# Editing an antibody Fv against the polycystin-1 PKD domain

The target is a PKD domain of human polycystin-1, and the binder is an antibody Fv. Every structure and outcome here is a computed prediction, not an experimental measurement.

Target sequence: GWLMVAASPNPAAVNTSVTLSAELAGGSGVVYTWSLEEGLSWETSEPFTTHSFPTPGLHLVTMTAGNPLGSANATVEVDVQVPVSGL

Starting design: VH: QVQLVQSGAEVKKPGSSVKVSCKASGYTSTYQYFSWVRQAPGQGLEYLGYIDIQYGHKNYNDKFKGRVTITADKSTSTAYMELSSLRSEDTAVYYCARIADTYENSGIYVWGQGTMVTVSS VL: DVVMTQSPLSLPVTLGQPASISCRSSQSLVSSNGTILLYWFQQRPGQSPRRLIYKGSNRDSGVPDRFSGSGSGTDFTLKISRVEAEDVGVYYCMQNYTSPYTFGQGTKLEIK

In silico complex, binder last:
Amino acid sequence: GWLMVAASPNPAAVNTSVTLSAELAGGSGVVYTWSLEEGLSWETSEPFTTHSFPTPGLHLVTMTAGNPLGSANATVEVDVQVPVSGL
Amino acid sequence: QVQLVQSGAEVKKPGSSVKVSCKASGYTSTYQYFSWVRQAPGQGLEYLGYIDIQYGHKNYNDKFKGRVTITADKSTSTAYMELSSLRSEDTAVYYCARIADTYENSGIYVWGQGTMVTVSS
Amino acid sequence: DVVMTQSPLSLPVTLGQPASISCRSSQSLVSSNGTILLYWFQQRPGQSPRRLIYKGSNRDSGVPDRFSGSGSGTDFTLKISRVEAEDVGVYYCMQNYTSPYTFGQGTKLEIK
């Protein structure tokens, strides 16, 4: 059984949409909680969500998959950068 | 400068609902969170929850057991907090506040003027 | 929930003297990247709260340099080097390490 979280695109540009995806081997009635380091968290019933990061740097995202019988978590680092600019 | 302007004071009876608005004006980023914090008379601060106006992501303090609903209208930069099944202990000033995750605007950084909600029979 | 405990709860101070407010959290507020997720707010009588310190020790724009924040882990301090009349109010620490955000009970600063 697997519990994983992925981010795409990664690296990502500041202020652009990043899709966070959960993969797990099984479970019923699963609620997904997506947590950022600054106390921001939200729940989805789907194993995916979308977020934009306004600051450059490494952002740790924790995904917790849970139901009344238990929970488990996984993390991903999202590498957020400012795109190179010029002409 | 970002400014948050809230709707006016309200007097409500127990068992009813109240909906407080918070409009953001001034220079803002494209990615914004609104949070709600209340303060009962002579008491400290209590966090209610937040909304991400871009994606609609929300989180509520479990203490309110589904009585709080936070929504937003992206087109008007306005957030709303509705508290249902009002009780006398819900008498408080309700503040909206902006949350940011930039280094300088991290956490709660700007507060509205507050909205007094009085629940009395 | 993370419990935030402030001391003292009441702080009478003579003008021009230093003041120090302690805040303790029930768990570490230091993120995996070393960021301190602890904030200080000032609420003057009849006004909304105003942020003073973000991320443990950083003064907000327009906050006088007589205010300073320090600490790490679970123990944090707000200091005012020389209290002025305009500093009267209630001071709160807050954590945003995890949801829900939680505040200390507040410290009421008064001029003696």

Numbering runs sequentially along each chain, not by an antibody scheme. Binder residues are marked VH or VL.

The starting Fv sits across the target's stretch from Glu37 to Trp42. VH Tyr33, Tyr50 and Ile99 gather around target Leu40, while VH Tyr55 and His57 reach the strand bearing Thr49 and Thr50. CDR-H3 meets the target loop at Pro54 and Thr55. On the acidic side, VL Ser32 and Asn33 hydrogen-bond to target Glu37, and VL Lys55 pairs with target Glu38. Each mutant is compared with the baseline, the best design so far.

## Mutant 1

Changing VH tyrosine 33 to alanine, VH histidine 57 to asparagine and VL serine 99 to threonine is predicted to improve binding. VH Asn57 keeps the hydrogen bond to the target's Thr50 backbone and trades one with Thr49 for one with Trp42. VH Ala33 gives up packing on target Leu40, and VL Thr99 stays peripheral. The amide may suit this polar spot, though no edit is isolated. All three enter the baseline.

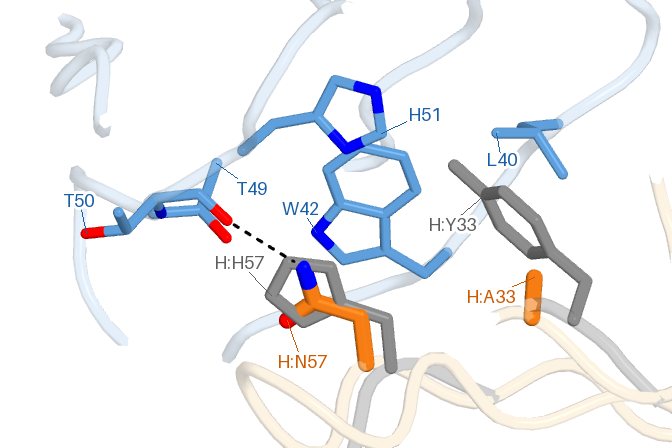
VH histidine 57 to asparagine and tyrosine 33 to alanine, with old side chains gray, new ones orange, and target residues including Leu40, Trp42 and Thr50 blue. Dashes in these pictures mark polar contacts in a single prediction; only those that persist from model to model count as bonds in the text.

## Mutant 2

With VH asparagine 57 to tyrosine, VH tyrosine 103 to leucine and VL threonine 99 to leucine, the modelled interface deteriorates sharply. No reliable pose emerges. The edits remove both the amide that bonds to target Trp42 and the ring that rests on target Val14, Pro56 and Val82, and either loss could matter.

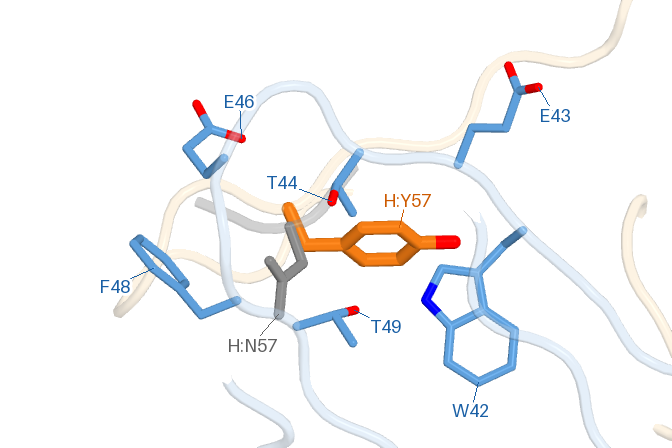
VH asparagine 57 to tyrosine near target Trp42 and Phe48, with the old binder overlaid on the new pose.

## Mutant 3

VH tyrosine 31 to glutamine, VH asparagine 59 to glutamine and VL asparagine 96 to glutamine leave predicted binding about the same. The glutamines only graze the target, losing packing on His51 and Pro54 and hydrogen bonds to its backbone. The pose shifts, and new CDR-H3 contacts with target Glu38, Leu40 and His51 may compensate. The baseline stands.

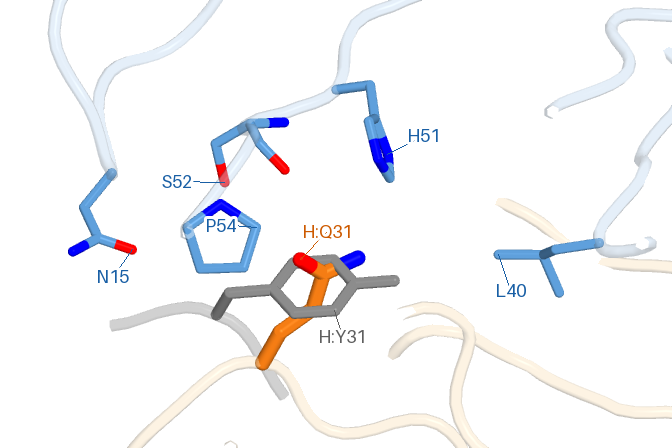
VH tyrosine 31 to glutamine beside target His51, Ser52 and Pro54.

## Mutant 4

Together, VH serine 29 to tyrosine, VH tyrosine 50 to leucine and VL asparagine 96 to lysine are predicted to be harmless, with no real gain. VH Leu50 still covers target Leu40 but has no hydroxyl for the Ser41 backbone, and VL Lys96 loses the bonds to target Glu38 and Gly39. New packing, including VH Tyr29 on target Pro54, perhaps offsets this. None is kept.

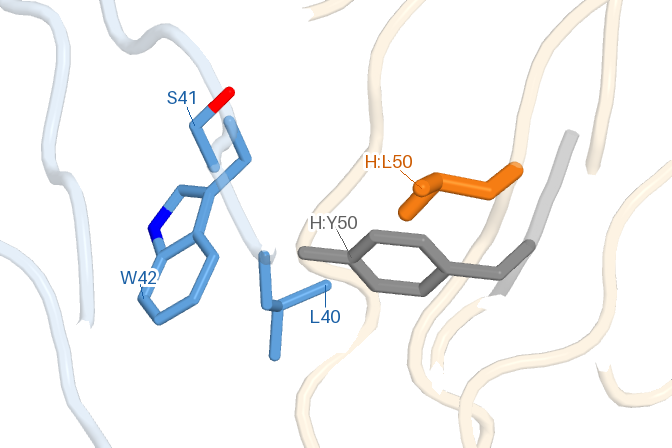
VH tyrosine 50 to leucine beside target Leu40, Ser41 and Trp42.

## Mutant 5

For VH threonine 30 to glutamine, VH aspartate 52 to threonine and VL serine 32 to lysine, the predicted effect is strongly negative. Of the replaced residues, only VL Ser32 makes a firm contact, a hydrogen bond to target Glu37. Lysine offers a complementary charge but may be too long there; the pose is too uncertain to tell.

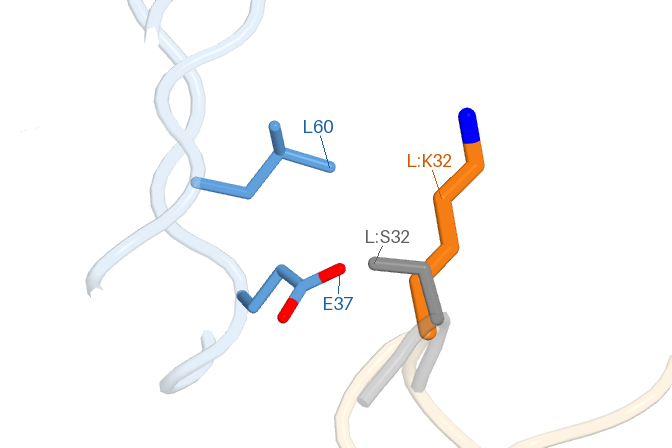
VL serine 32 to lysine with target Glu37 and Leu60.

## Mutant 6

This mutant carries VH asparagine 57 to tryptophan, VH isoleucine 99 to phenylalanine and VL asparagine 33 to serine, and is predicted to bind much more weakly. The original residues engage target Trp42, Leu40 and Glu37, respectively. The larger rings may crowd the interface, but the Fv cannot be placed with confidence.

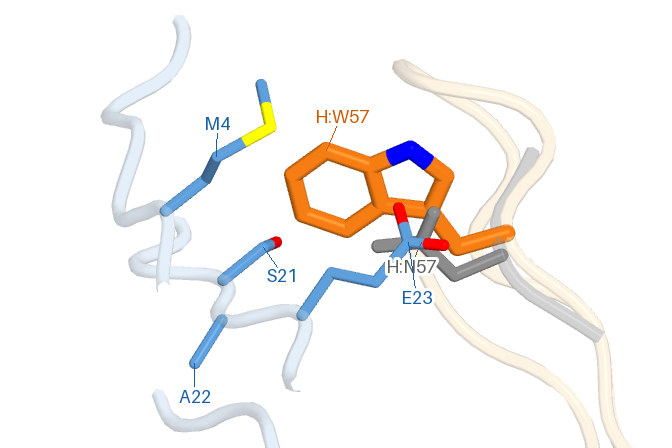
VH asparagine 57 to tryptophan near target Met4, Ser21 and Glu23, with the old binder superposed on the new pose.

## Mutant 7

VH tyrosine 31 to asparagine and VL asparagine 33 to lysine are predicted to be helpful. VL Lys33 lies against target Glu37, bonds to it through its own backbone, and reaches the backbone of target Leu58. VH Asn31 loses the ring's packing, while VH Thr102 picks up target Pro54. Lysine's reach across this acidic patch plausibly contributes, though the edits are not separated. Both are carried forward.

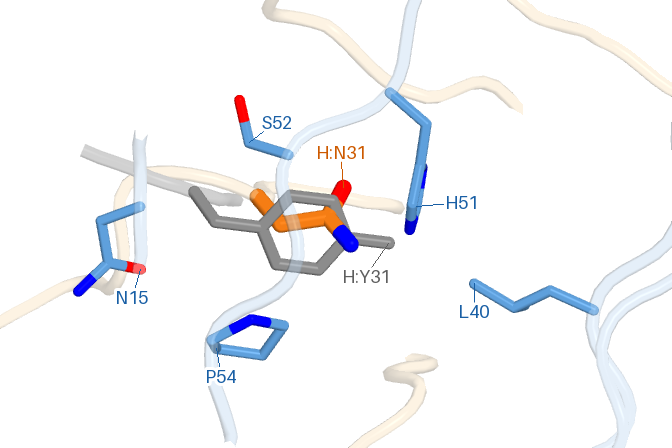
VH tyrosine 31 to asparagine beside target His51, Ser52 and Pro54.

## Mutant 8

After VH aspartate 52 to glutamate and VL threonine 99 to methionine, predicted binding is essentially unchanged. Neither acid steadily touches the target, and the methionine loses threonine's packing on target Ser41. Gains and losses elsewhere seem to cancel, and the baseline stays.

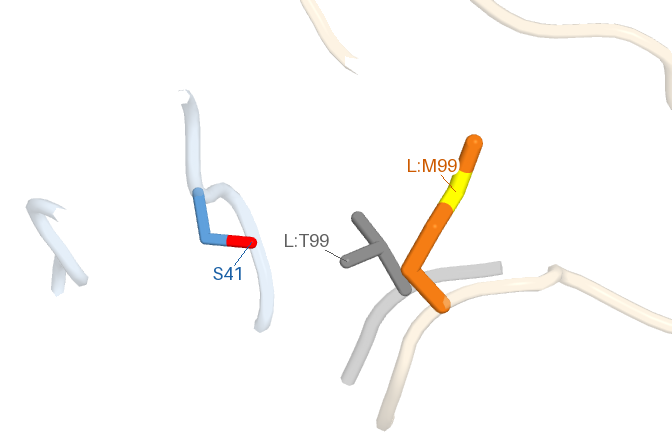
VL threonine 99 to methionine with target Ser41.

## Mutant 9

Combining VH isoleucine 53 to valine with VL serine 31 to tyrosine is predicted to impair binding. VH position 53 has no steady contact either way. VL Tyr31 exchanges serine's hydrogen bond to target Glu37 for packing on Leu36, Glu37 and Leu60 and bonds to Thr62 and the Ser35 backbone. Meanwhile, VH Tyr55, Asn57 and Ile99 each lose a contact, so the ring may gain its foothold at the expense of the centre. Neither edit is kept.

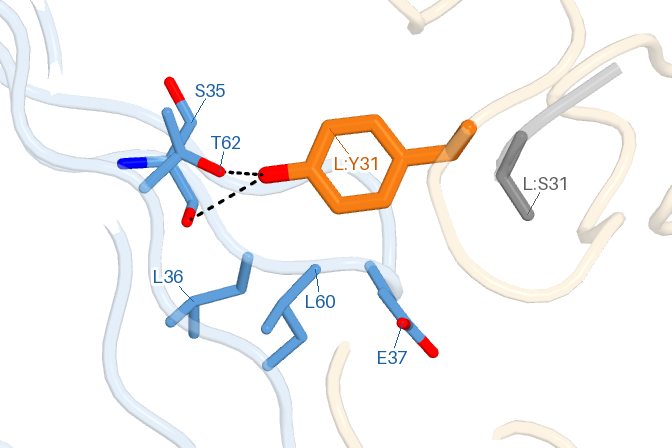
VL serine 31 to tyrosine among target Leu36, Glu37, Leu60 and Thr62.

## Mutant 10

With VL serine 32 to tyrosine and VL asparagine 96 to glutamine, the Fv is predicted to bind far more weakly. The old residues hydrogen-bond to target Glu37 and the Gly39 backbone, and the mutant finds no convincing pose. Since mutant 3 tolerates VL Gln96, albeit in another background, suspicion falls on the tyrosine.

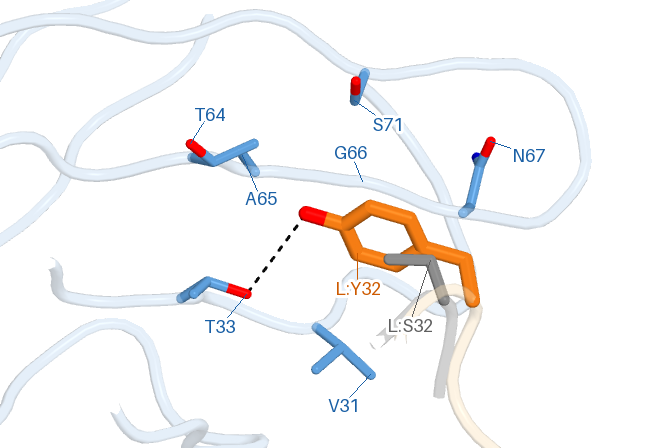
VL serine 32 to tyrosine near target Thr33, Thr64 and Asn67, with the old binder overlaid on the new pose.

## Mutant 11

VH glutamine 54 to tyrosine and VL serine 31 to arginine are predicted to be very harmful. VH Gln54 only brushes target Ser52, whereas VL Ser31 bonds to target Glu37. Arginine may be unable to reproduce that short-range bond, though there is no trustworthy pose to check.

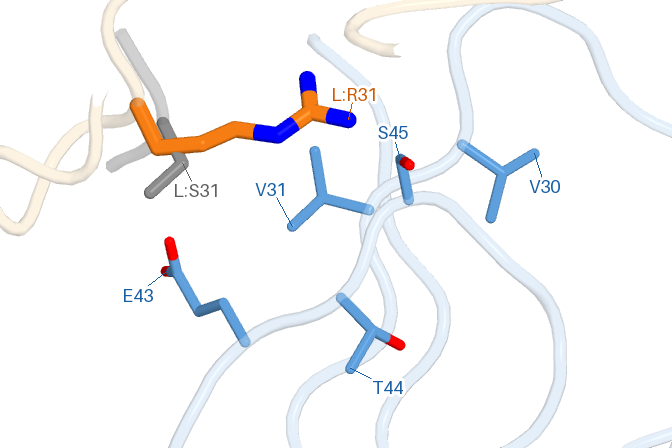
VL serine 31 to arginine near target Val31, Glu43 and Ser45, with the old binder superposed on the new pose.

## Mutant 12

On changing VH asparagine 57 to methionine and VH threonine 102 to leucine, the modelled interface deteriorates badly. The placement becomes uncertain. Methionine cannot match the amide's hydrogen bonding around target Thr49 and Thr50, and leucine may fit poorly against target Pro54.

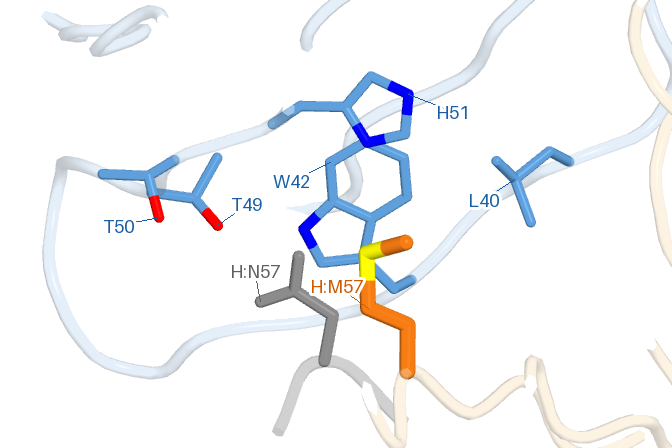
VH asparagine 57 to methionine with target Trp42, Thr49 and Thr50.

## Mutant 13

With VH serine 29 to tyrosine and VH threonine 102 to aspartate, the Fv is predicted to bind more tightly. VH Asp102 keeps the packing on target Pro54 and adds a hydrogen bond to Thr55, while VL Lys33 gains a salt bridge to target Glu77. VH Tyr29 makes no steady contact, so the aspartate is the likelier contributor, though it is not tested alone. Both join the baseline.

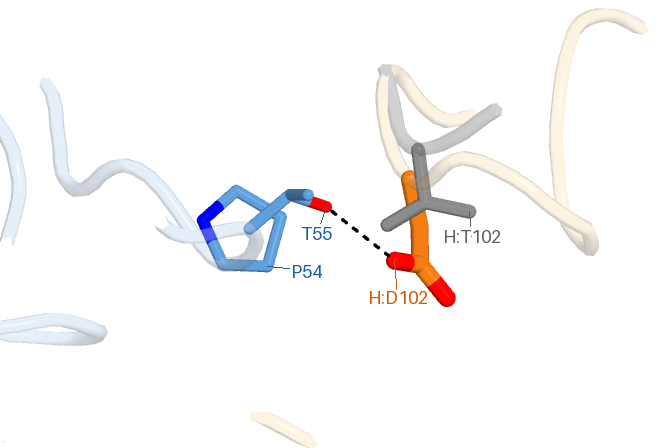
VH threonine 102 to aspartate beside target Pro54 and Thr55.

## Mutant 14

VL serine 31 to tyrosine and VL serine 32 to proline have a strongly negative predicted effect. Both serines hydrogen-bond to target Glu37, and proline may also distort the loop. No dependable pose results, and the baseline is retained.

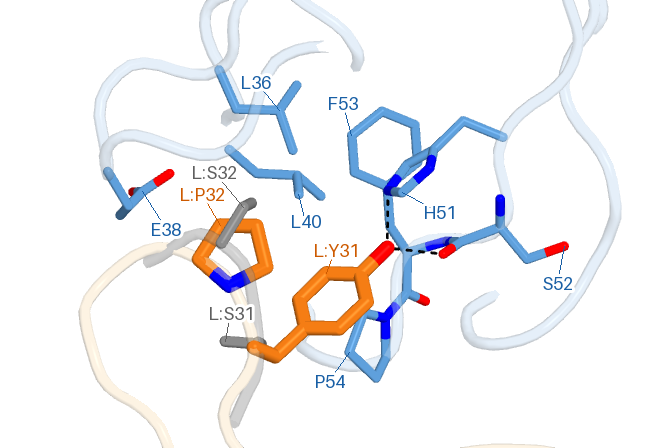
VL serine 31 to tyrosine and serine 32 to proline near target Leu40, His51 and Pro54, with the old binder overlaid on the new pose.

## The final design and what the target wants

Mutant 13 is the best overall and is predicted to bind far more tightly than the start, with moderate confidence in its interface. It carries VH Tyr29, Asn31, Ala33, Asn57 and Asp102, plus VL Lys33 and Thr99.

Final design: VH: QVQLVQSGAEVKKPGSSVKVSCKASGYTYTNQAFSWVRQAPGQGLEYLGYIDIQYGNKNYNDKFKGRVTITADKSTSTAYMELSSLRSEDTAVYYCARIADDYENSGIYVWGQGTMVTVSS VL: DVVMTQSPLSLPVTLGQPASISCRSSQSLVSSKGTILLYWFQQRPGQSPRRLIYKGSNRDSGVPDRFSGSGSGTDFTLKISRVEAEDVGVYYCMQNYTTPYTFGQGTKLEIK

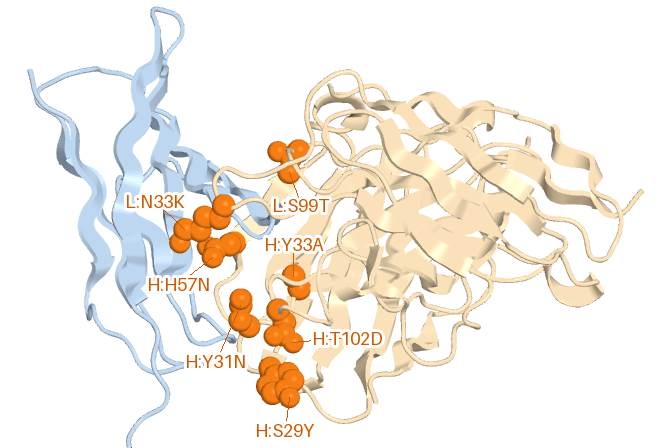
The final complex, with the target pale blue, the binder pale orange and side chains that differ from the start as orange spheres.

The predictions favor a small hydrophobic centre ringed by hydrogen bonds. VH Tyr50 and Ile99 cover target Leu40, VH Tyr55 lies along target Thr50 to Ser52, and VL Asn96 and Tyr101 bond to the target's backbone at Gly39. Compact polar side chains suit the surroundings: VH Asn57 by target Trp42 and Thr49, VH Asp102 at target Thr55, and VL Ser31 and Ser32 at target Glu37. A long positive side chain fits at VL position 33, within reach of target Glu77.

The predictions disfavor tyrosine, tryptophan or methionine at VH position 57, and replacing VL Ser31 or Ser32 with larger residues, even positively charged ones. Every mutant with such an edit fares worse, although each also carries other edits.